# A nanobody against a winged helix-turn-helix regulator

The binder covers a patch of helix and loop where exposed aromatic rings lie among charged side chains. This surface belongs to a winged helix-turn-helix transcriptional regulator from a Chloroflexota bacterium, and the binder is a 114-residue nanobody. All structures and binding outcomes here come from computation, not experiment.

Target sequence: MDEVVRAGDLEIDLGRRLVRRRGEVIPLSRTEWLLLQYLAANAGKVMGTAEVLRAVWGPEYEDDIQHLRVWISRLRRKLAAGQGESPGVIKTMQGVGYMLDAEAPAGDR

Starting nanobody: QVQLVESGGGLVQAGGSLRLSCAASGSVFGDDSRGWYRQAPGKQRELVAAIAIDDLIKYADSVKGRFTLSRDNAKNTVYLQMNSLKPEDTAVYYCNVWLGREYWGQGTQVTVSS

In silico complex, binder last:
Amino acid sequence: MDEVVRAGDLEIDLGRRLVRRRGEVIPLSRTEWLLLQYLAANAGKVMGTAEVLRAVWGPEYEDDIQHLRVWISRLRRKLAAGQGESPGVIKTMQGVGYMLDAEAPAGDR
Amino acid sequence: QVQLVESGGGLVQAGGSLRLSCAASGSVFGDDSRGWYRQAPGKQRELVAAIAIDDLIKYADSVKGRFTLSRDNAKNTVYLQMNSLKPEDTAVYYCNVWLGREYWGQGTQVTVSS
Repeated sequence: MDEVVRAGDLEIDLGRRLVRRRGEVIPLSRTEWLLLQYLAANAGKVMGTAEVLRAVWGPEYEDDIQHLRVWISRLRRKLAAGQGESPGVIKTMQGVGYMLDAEAPAGDR
Repeated sequence: QVQLVESGGGLVQAGGSLRLSCAASGSVFGDDSRGWYRQAPGKQRELVAAIAIDDLIKYADSVKGRFTLSRDNAKNTVYLQMNSLKPEDTAVYYCNVWLGREYWGQGTQVTVSS
């Protein structure tokens, strides 16, 4: 059974490689999906900038901090309906990295 | 499994050009991250050029302006165009692919005579 990670009103289906809001698929590019997938697989943990870059882009890119910032911004925009809105689910830990702020596995509801 | 086939190495006079190719087959996606590295005798293996999944390209400072990395996703191949070659470019050139771990080719010799 593939894991579904819930963050805010998003359902991130790691097995089907889809993210939905209230049942509706949010289309992501391959790079955006791989970035979200990495954060979701590590939901609740602060993933260091170099660590994220290495995992998604490869070892030669681990120092490209601004490149990651650009892609995080693009991903936030798609998940939150626009630039400048608070996305809520992807947190920046200044000088350290990023975290998907996901709820604990649903034991109710 | 990933298979990498390198070609295009050889002997060339200083100032000349070579084009290296690295064809990938097996469990690859065509737009994954790839690179060229080189190792001269007595030196550590060093990055020459890399292209990421989103086409972000990096070059070693020593080759900027002379080498050009490109990819042809239809042929599942990356190319390294090497112009204005210098004797210090002499090395074994290795192709790699990043798919959660590194996969390496066997290498192709490039020799630049003065």

Numbering runs sequentially along each chain, without an antibody scheme. The target's helices supply R30, T31, L34, R54 to W57, H67 and W71, while loop regions supply G58 to Y61 and D64. Every change is made in the binder, and each variant is built on and compared with the best design so far.

## CDR2 and its neighbours on the aromatic patch

Provided A50K and K58Y are present, the binder's predicted hold on the target loosens sharply. In the starting design, the binder's A50 fits against target E60 and Y61, while its K58 touches Y61, hydrogen-bonds to the E60 backbone and forms a salt bridge with D64. The variant has no reliable pose. Crowding at 50 or the loss of charge at 58 could be responsible.

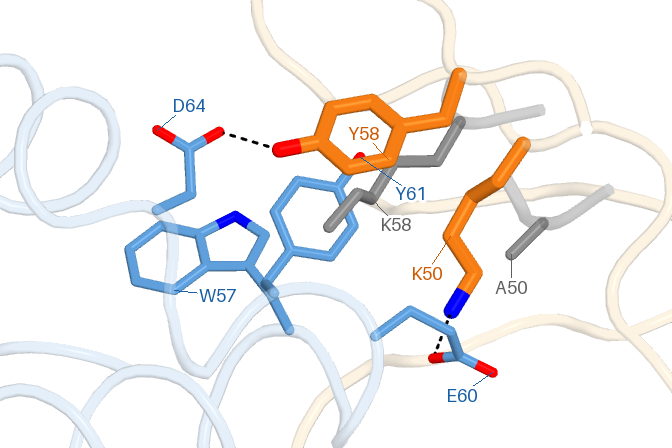
A50K and K58Y near target E60, Y61 and D64, with old side chains gray, new ones orange and target residues blue. Each close-up shows one of several predicted models, with close polar atoms joined by dashes; only those that persist from model to model count as bonds in the text.

The D54Y and W98F variant is expected to bind far less avidly than the starting design. The binder's D54 hydrogen-bonds to target W57, H67 and W71, and its W98, in CDR3, rests on G58 and P59. Tyrosine may not fit where the short carboxylate does, and phenylalanine offers less surface than tryptophan. With no dependable model of the complex, the two effects cannot be separated.

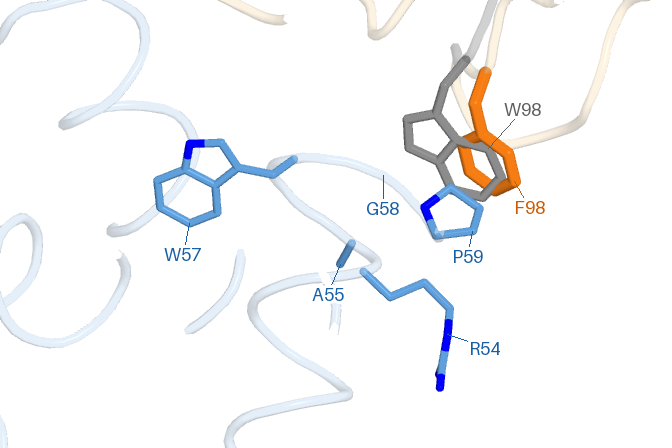
W98F overlaid on the earlier design's pose, near target R54, G58 and P59.

F29T with L56R is likely a setback. The binder's F29 lies against target R30, whereas threonine finds no lasting partner. Arginine at 56 gains a salt bridge to D64 and a hydrogen bond to H67, but gives up both of leucine's contacts with Y61, one from its side chain and one from its backbone. The new polar contacts appear not to repay the losses.

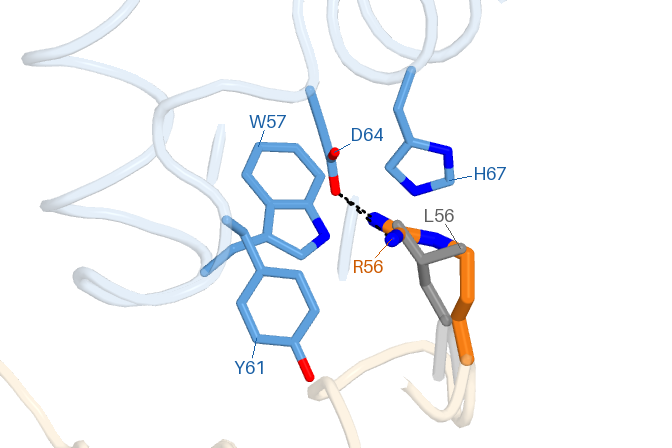
L56R beside target Y61, D64 and H67.

As for I51G with D54V, the binder ends up binding much worse in the prediction, and no pose can be trusted. The binder's I51 meets target Y61 through its backbone, which glycine may leave too flexible. Valine at 54 has no polar side-chain atoms with which to replace aspartate's three hydrogen bonds.

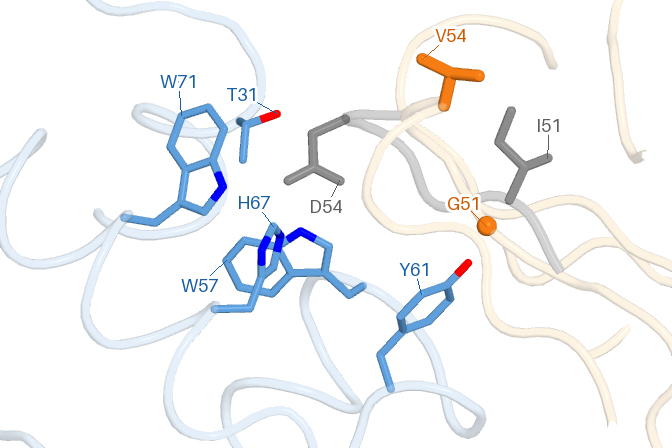
D54V and I51G overlaid on the earlier design's pose, near target W57, Y61, H67 and W71.

With L56D alone, the binder's hold is expected to loosen greatly, and the model gives no clear placement. The binder's L56 supplies a nonpolar surface for target Y61 and H67. Aspartate removes that surface and brings a negative charge near target D64, so poorer packing and repulsion are both plausible.

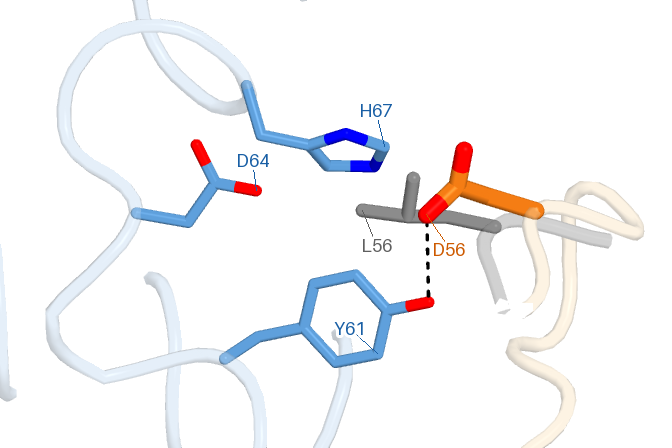
L56D among target Y61, D64 and H67.

## CDR1 and CDR2 around W57 and Y61

The F29P and I53L variant is predicted to bind more avidly than the starting design. Proline at 29 only grazes target R30, which phenylalanine lies against. At 53, isoleucine touches R30 and L34, while leucine reaches V56 and W57 instead, and the binder's A52 loses its own contact with W57. Leucine's different branching may suit this hydrophobic spot, though neither change is tested alone. Both are carried forward.

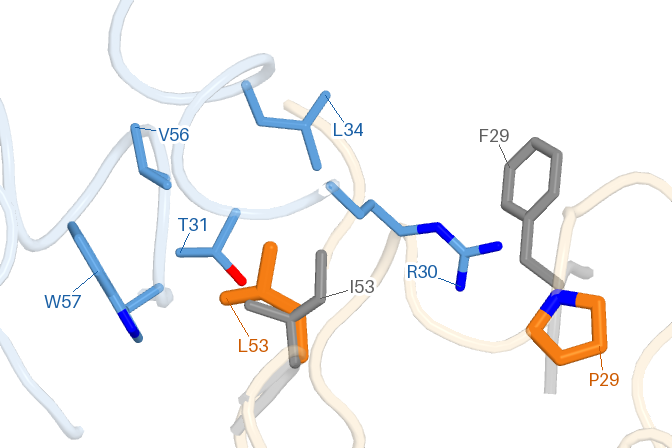
I53L and F29P near target R30, L34, V56 and W57.

A50V with A52Y is likely a severe setback. Both of the binder's alanines touch target Y61 and hydrogen-bond to it through their backbones. The variant cannot be placed with confidence, which suggests that larger side chains at one or both positions stop the backbone from approaching the ring.

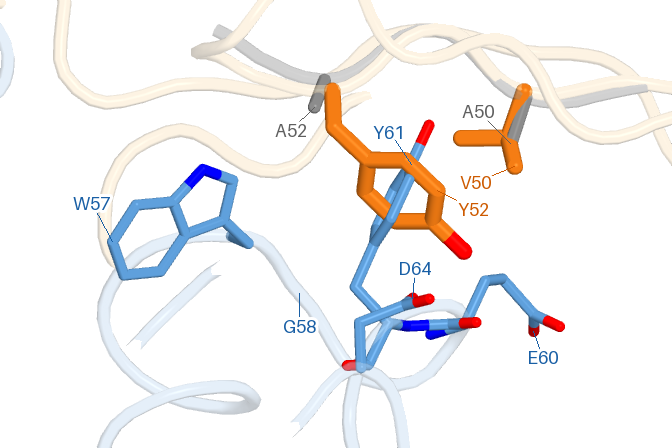
A52Y and A50V overlaid on the earlier design's pose, around target W57, E60 and Y61.

As for L56M with W98Y, predicted binding ends up weaker. Methionine keeps leucine's contacts and also touches target D64. In the best design so far, the binder's W98 hydrogen-bonds to the backbone of both R54 and A55; tyrosine keeps only the bond to R54, though it still covers G58 and P59. The binder's E102 also comes close to the like-charged target E60. The lost bond and this repulsion may each contribute.

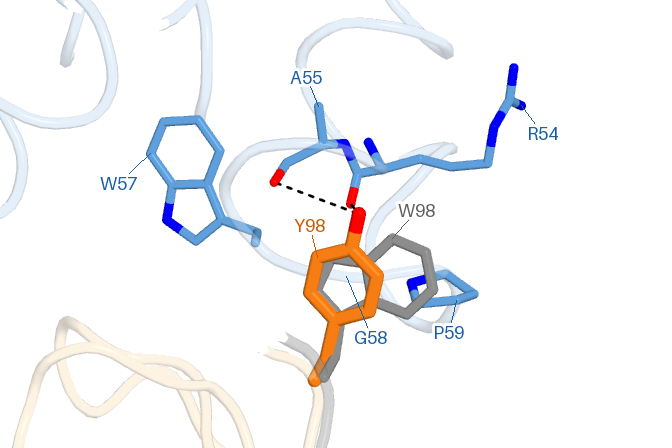
W98Y against target R54, A55, G58 and P59.

Provided S33T and A52S are present, the modelled hold tightens. Threonine at 33 keeps serine's hydrogen bond to the target's W57 backbone and adds contact with W57 and Y61, plausibly through its extra methyl group. Serine at 52 meets Y61 just as alanine does. A salt bridge from binder D31 to target R17 disappears. The new contacts point to T33, but the gain belongs to the pair, and both join the best design so far.

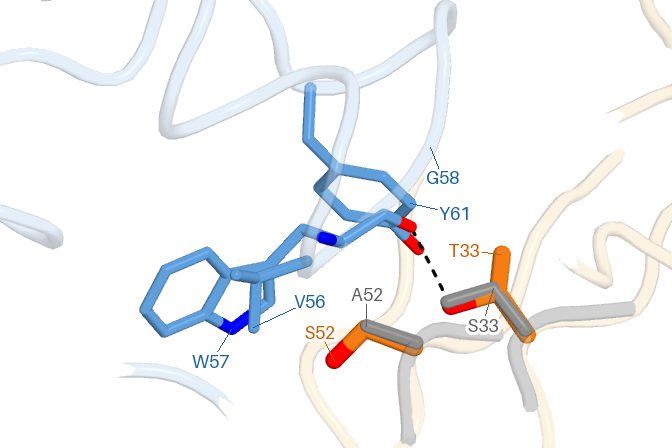
S33T and A52S beside target W57 and Y61.

The S52Y and K58N variant is predicted to bind much less avidly than the best design so far, and it yields no credible pose. Tyrosine again puts a large ring where a small residue sits against target Y61. Asparagine, shorter than lysine and uncharged, cannot form the salt bridge to D64. Either could account for the result.

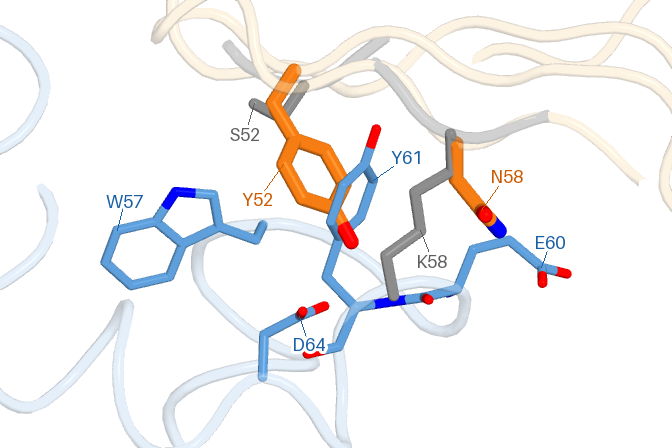
S52Y and K58N overlaid on the earlier design's pose, near target E60, Y61 and D64.

## The P59–E60 loop and the W71 pocket

I51W with E102F is likely a major setback. The binder's I51 bonds to target Y61 through its backbone, while its E102, in CDR3, only brushes P59. The variant's pose is too uncertain to show what either new ring does. Tryptophan might distort the CDR2 backbone, so this says little about phenylalanine at 102.

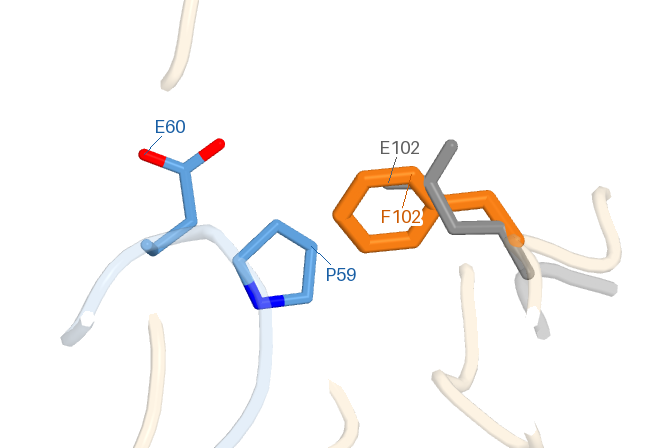
E102F overlaid on the earlier design's pose, beside target P59 and E60.

As for E102Y, the binder ends up binding better in the prediction. Where glutamate hardly reaches target P59, tyrosine lies against P59 and E60 and hydrogen-bonds to E60. Nearby, the binder's A50 gains contact with E60 as its Y37 stops pressing against it. The benefit could come from the new contacts or from removing a negative charge near E60. Y102 is carried forward.

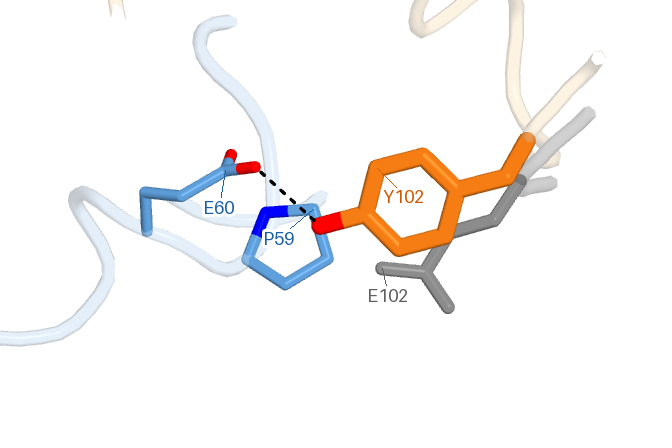
E102Y beside target P59 and E60.

Once D54L is present, the expected hold loosens drastically, leaving no convincing pose. Leucine is close to aspartate in shape but cannot accept hydrogen bonds from target W57, H67 and W71. Although these rings look like a home for a hydrophobic residue, each carries a nitrogen that can donate a hydrogen bond. This single change suggests that satisfying them matters.

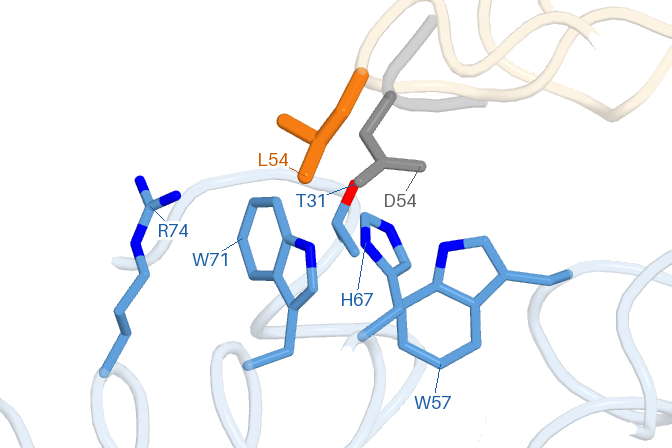
D54L overlaid on the earlier design's pose, among target W57, H67 and W71.

## The R30 edge and the aromatic centre

The P29R and D32F variant is expected to bind about as well as the best design so far. The binder's P29, by now resting on target R30, becomes an arginine with no consistent contact. At 32, phenylalanine trades aspartate's salt bridge for packing against R30. This edge seems to accept different kinds of contact, but neither change is kept.

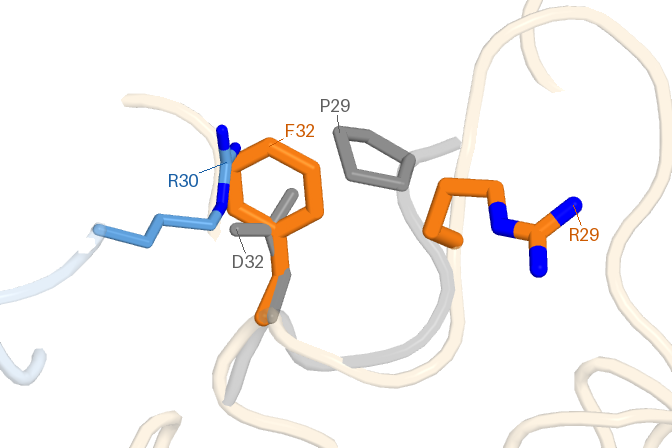
D32F and P29R around target R30.

L53I with L56P is likely a large setback. Isoleucine at 53 returns to target R30, giving up leucine's present contacts with T31 and W57. Proline at 56 retains the backbone hydrogen bond to Y61 but no longer packs against Y61 or H67. The binder's P29 and D32 also lose their contacts with R30, and T33 its packing on W57, suggesting that the disturbance spreads to CDR1.

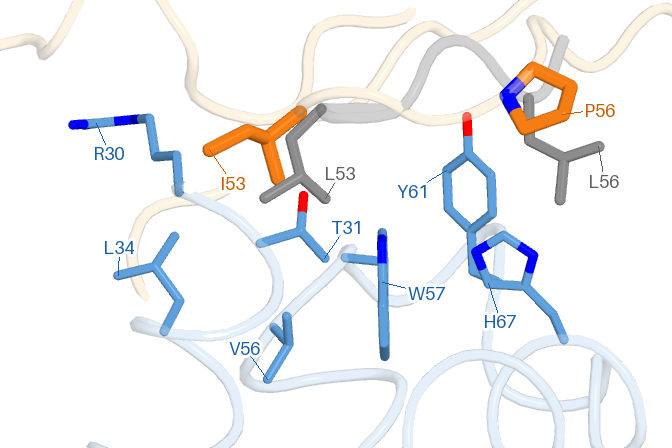
L53I and L56P near target R30, T31, W57, Y61 and H67.

As for D32N with Y102V, predicted binding ends up about where it was, and the design stays unchanged. Asparagine replaces the salt bridge to target R30 with a hydrogen bond. Valine loses tyrosine's contacts with P59 and E60, while the binder's Y37 settles against E60 again. Unless the two changes offset each other, the earlier gain at 102 may owe more to removing glutamate than to adding a ring.

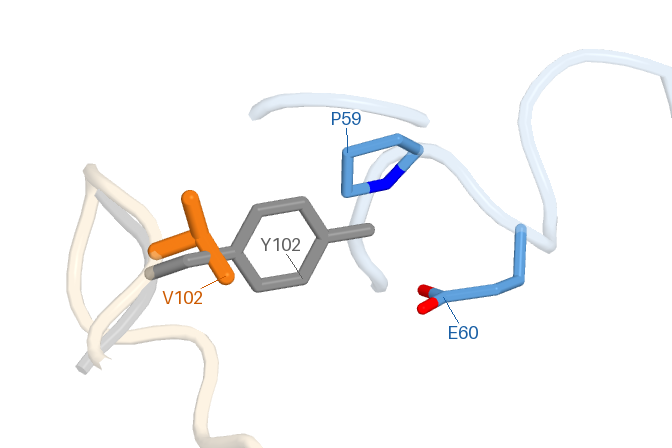
Y102V near target P59 and E60.

With D54Y alone, the modelled hold loosens steeply and no reliable pose remains. Tyrosine has a hydroxyl, but it sits at the end of a bulky ring, probably unable to reproduce aspartate's bonds to target W57, H67 and W71. This change could by itself explain the earlier result with W98F, whose own effect stays unknown.

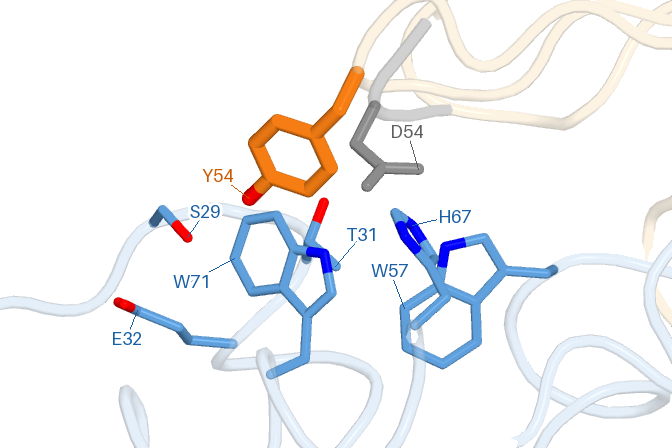
D54Y overlaid on the earlier design's pose, near target W57, H67 and W71.

The S52P variant is predicted to bind far less avidly than the best design so far. Proline touches target W57 and Y61, but serine's backbone hydrogen bond to Y61 is gone, as is the one from neighbouring I51. The binder's L53 also leaves W57, and its D32 loses the salt bridge to R30. Proline lacks a backbone NH and restricts the chain's shape, which plausibly explains these losses.

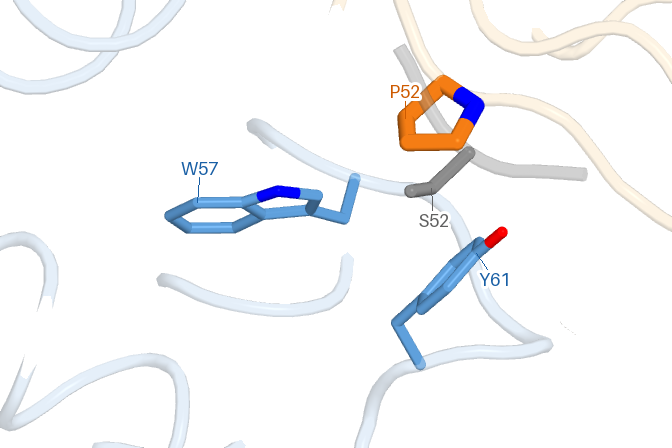
S52P beside target W57 and Y61.

## The whole interface

The best design overall carries F29P, S33T, A52S, I53L and E102Y. It is predicted to bind far better than the starting nanobody, and its interface is modelled with confidence.

Final sequence: QVQLVESGGGLVQAGGSLRLSCAASGSVPGDDTRGWYRQAPGKQRELVAAISLDDLIKYADSVKGRFTLSRDNAKNTVYLQMNSLKPEDTAVYYCNVWLGRYYWGQGTQVTVSS

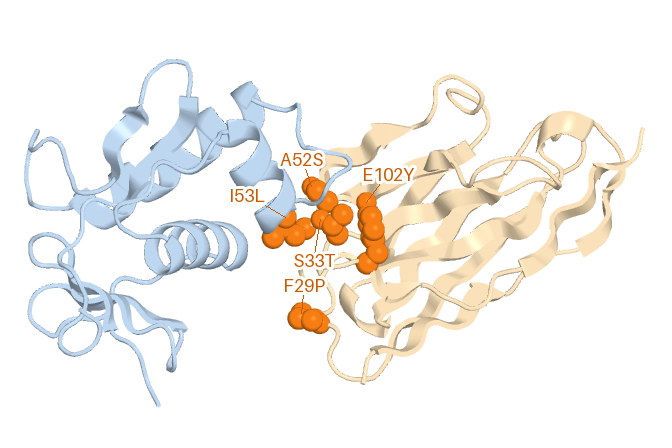
The final complex, with the target pale blue, the binder pale orange and side chains that differ from the start as orange spheres.

The predictions favor a binder anchored by CDR2. They favor aspartate at 54 to accept hydrogen bonds from target W57, H67 and W71, and leucine at 56 to cover Y61 and H67. Small residues at 50 and 52, with isoleucine retained at 51, appear to let the backbone bond to Y61. Single changes support the preferences at 54 and 56 and argue against proline at 52; the case against bulk rests on paired changes.

Paired changes also favor threonine at 33 and leucine at 53 against target W57, lysine at 58 opposite D64, and tryptophan at 98 over G58 and P59. Position 102 seems to prefer an uncharged residue near E60, with tyrosine the best supported. Positions 29 and 32, facing R30, look more tolerant.

The predictions weigh against hydrophobic or aromatic replacements at 54, large side chains or proline where the backbone meets Y61, and negative charge facing the target's E60 or D64.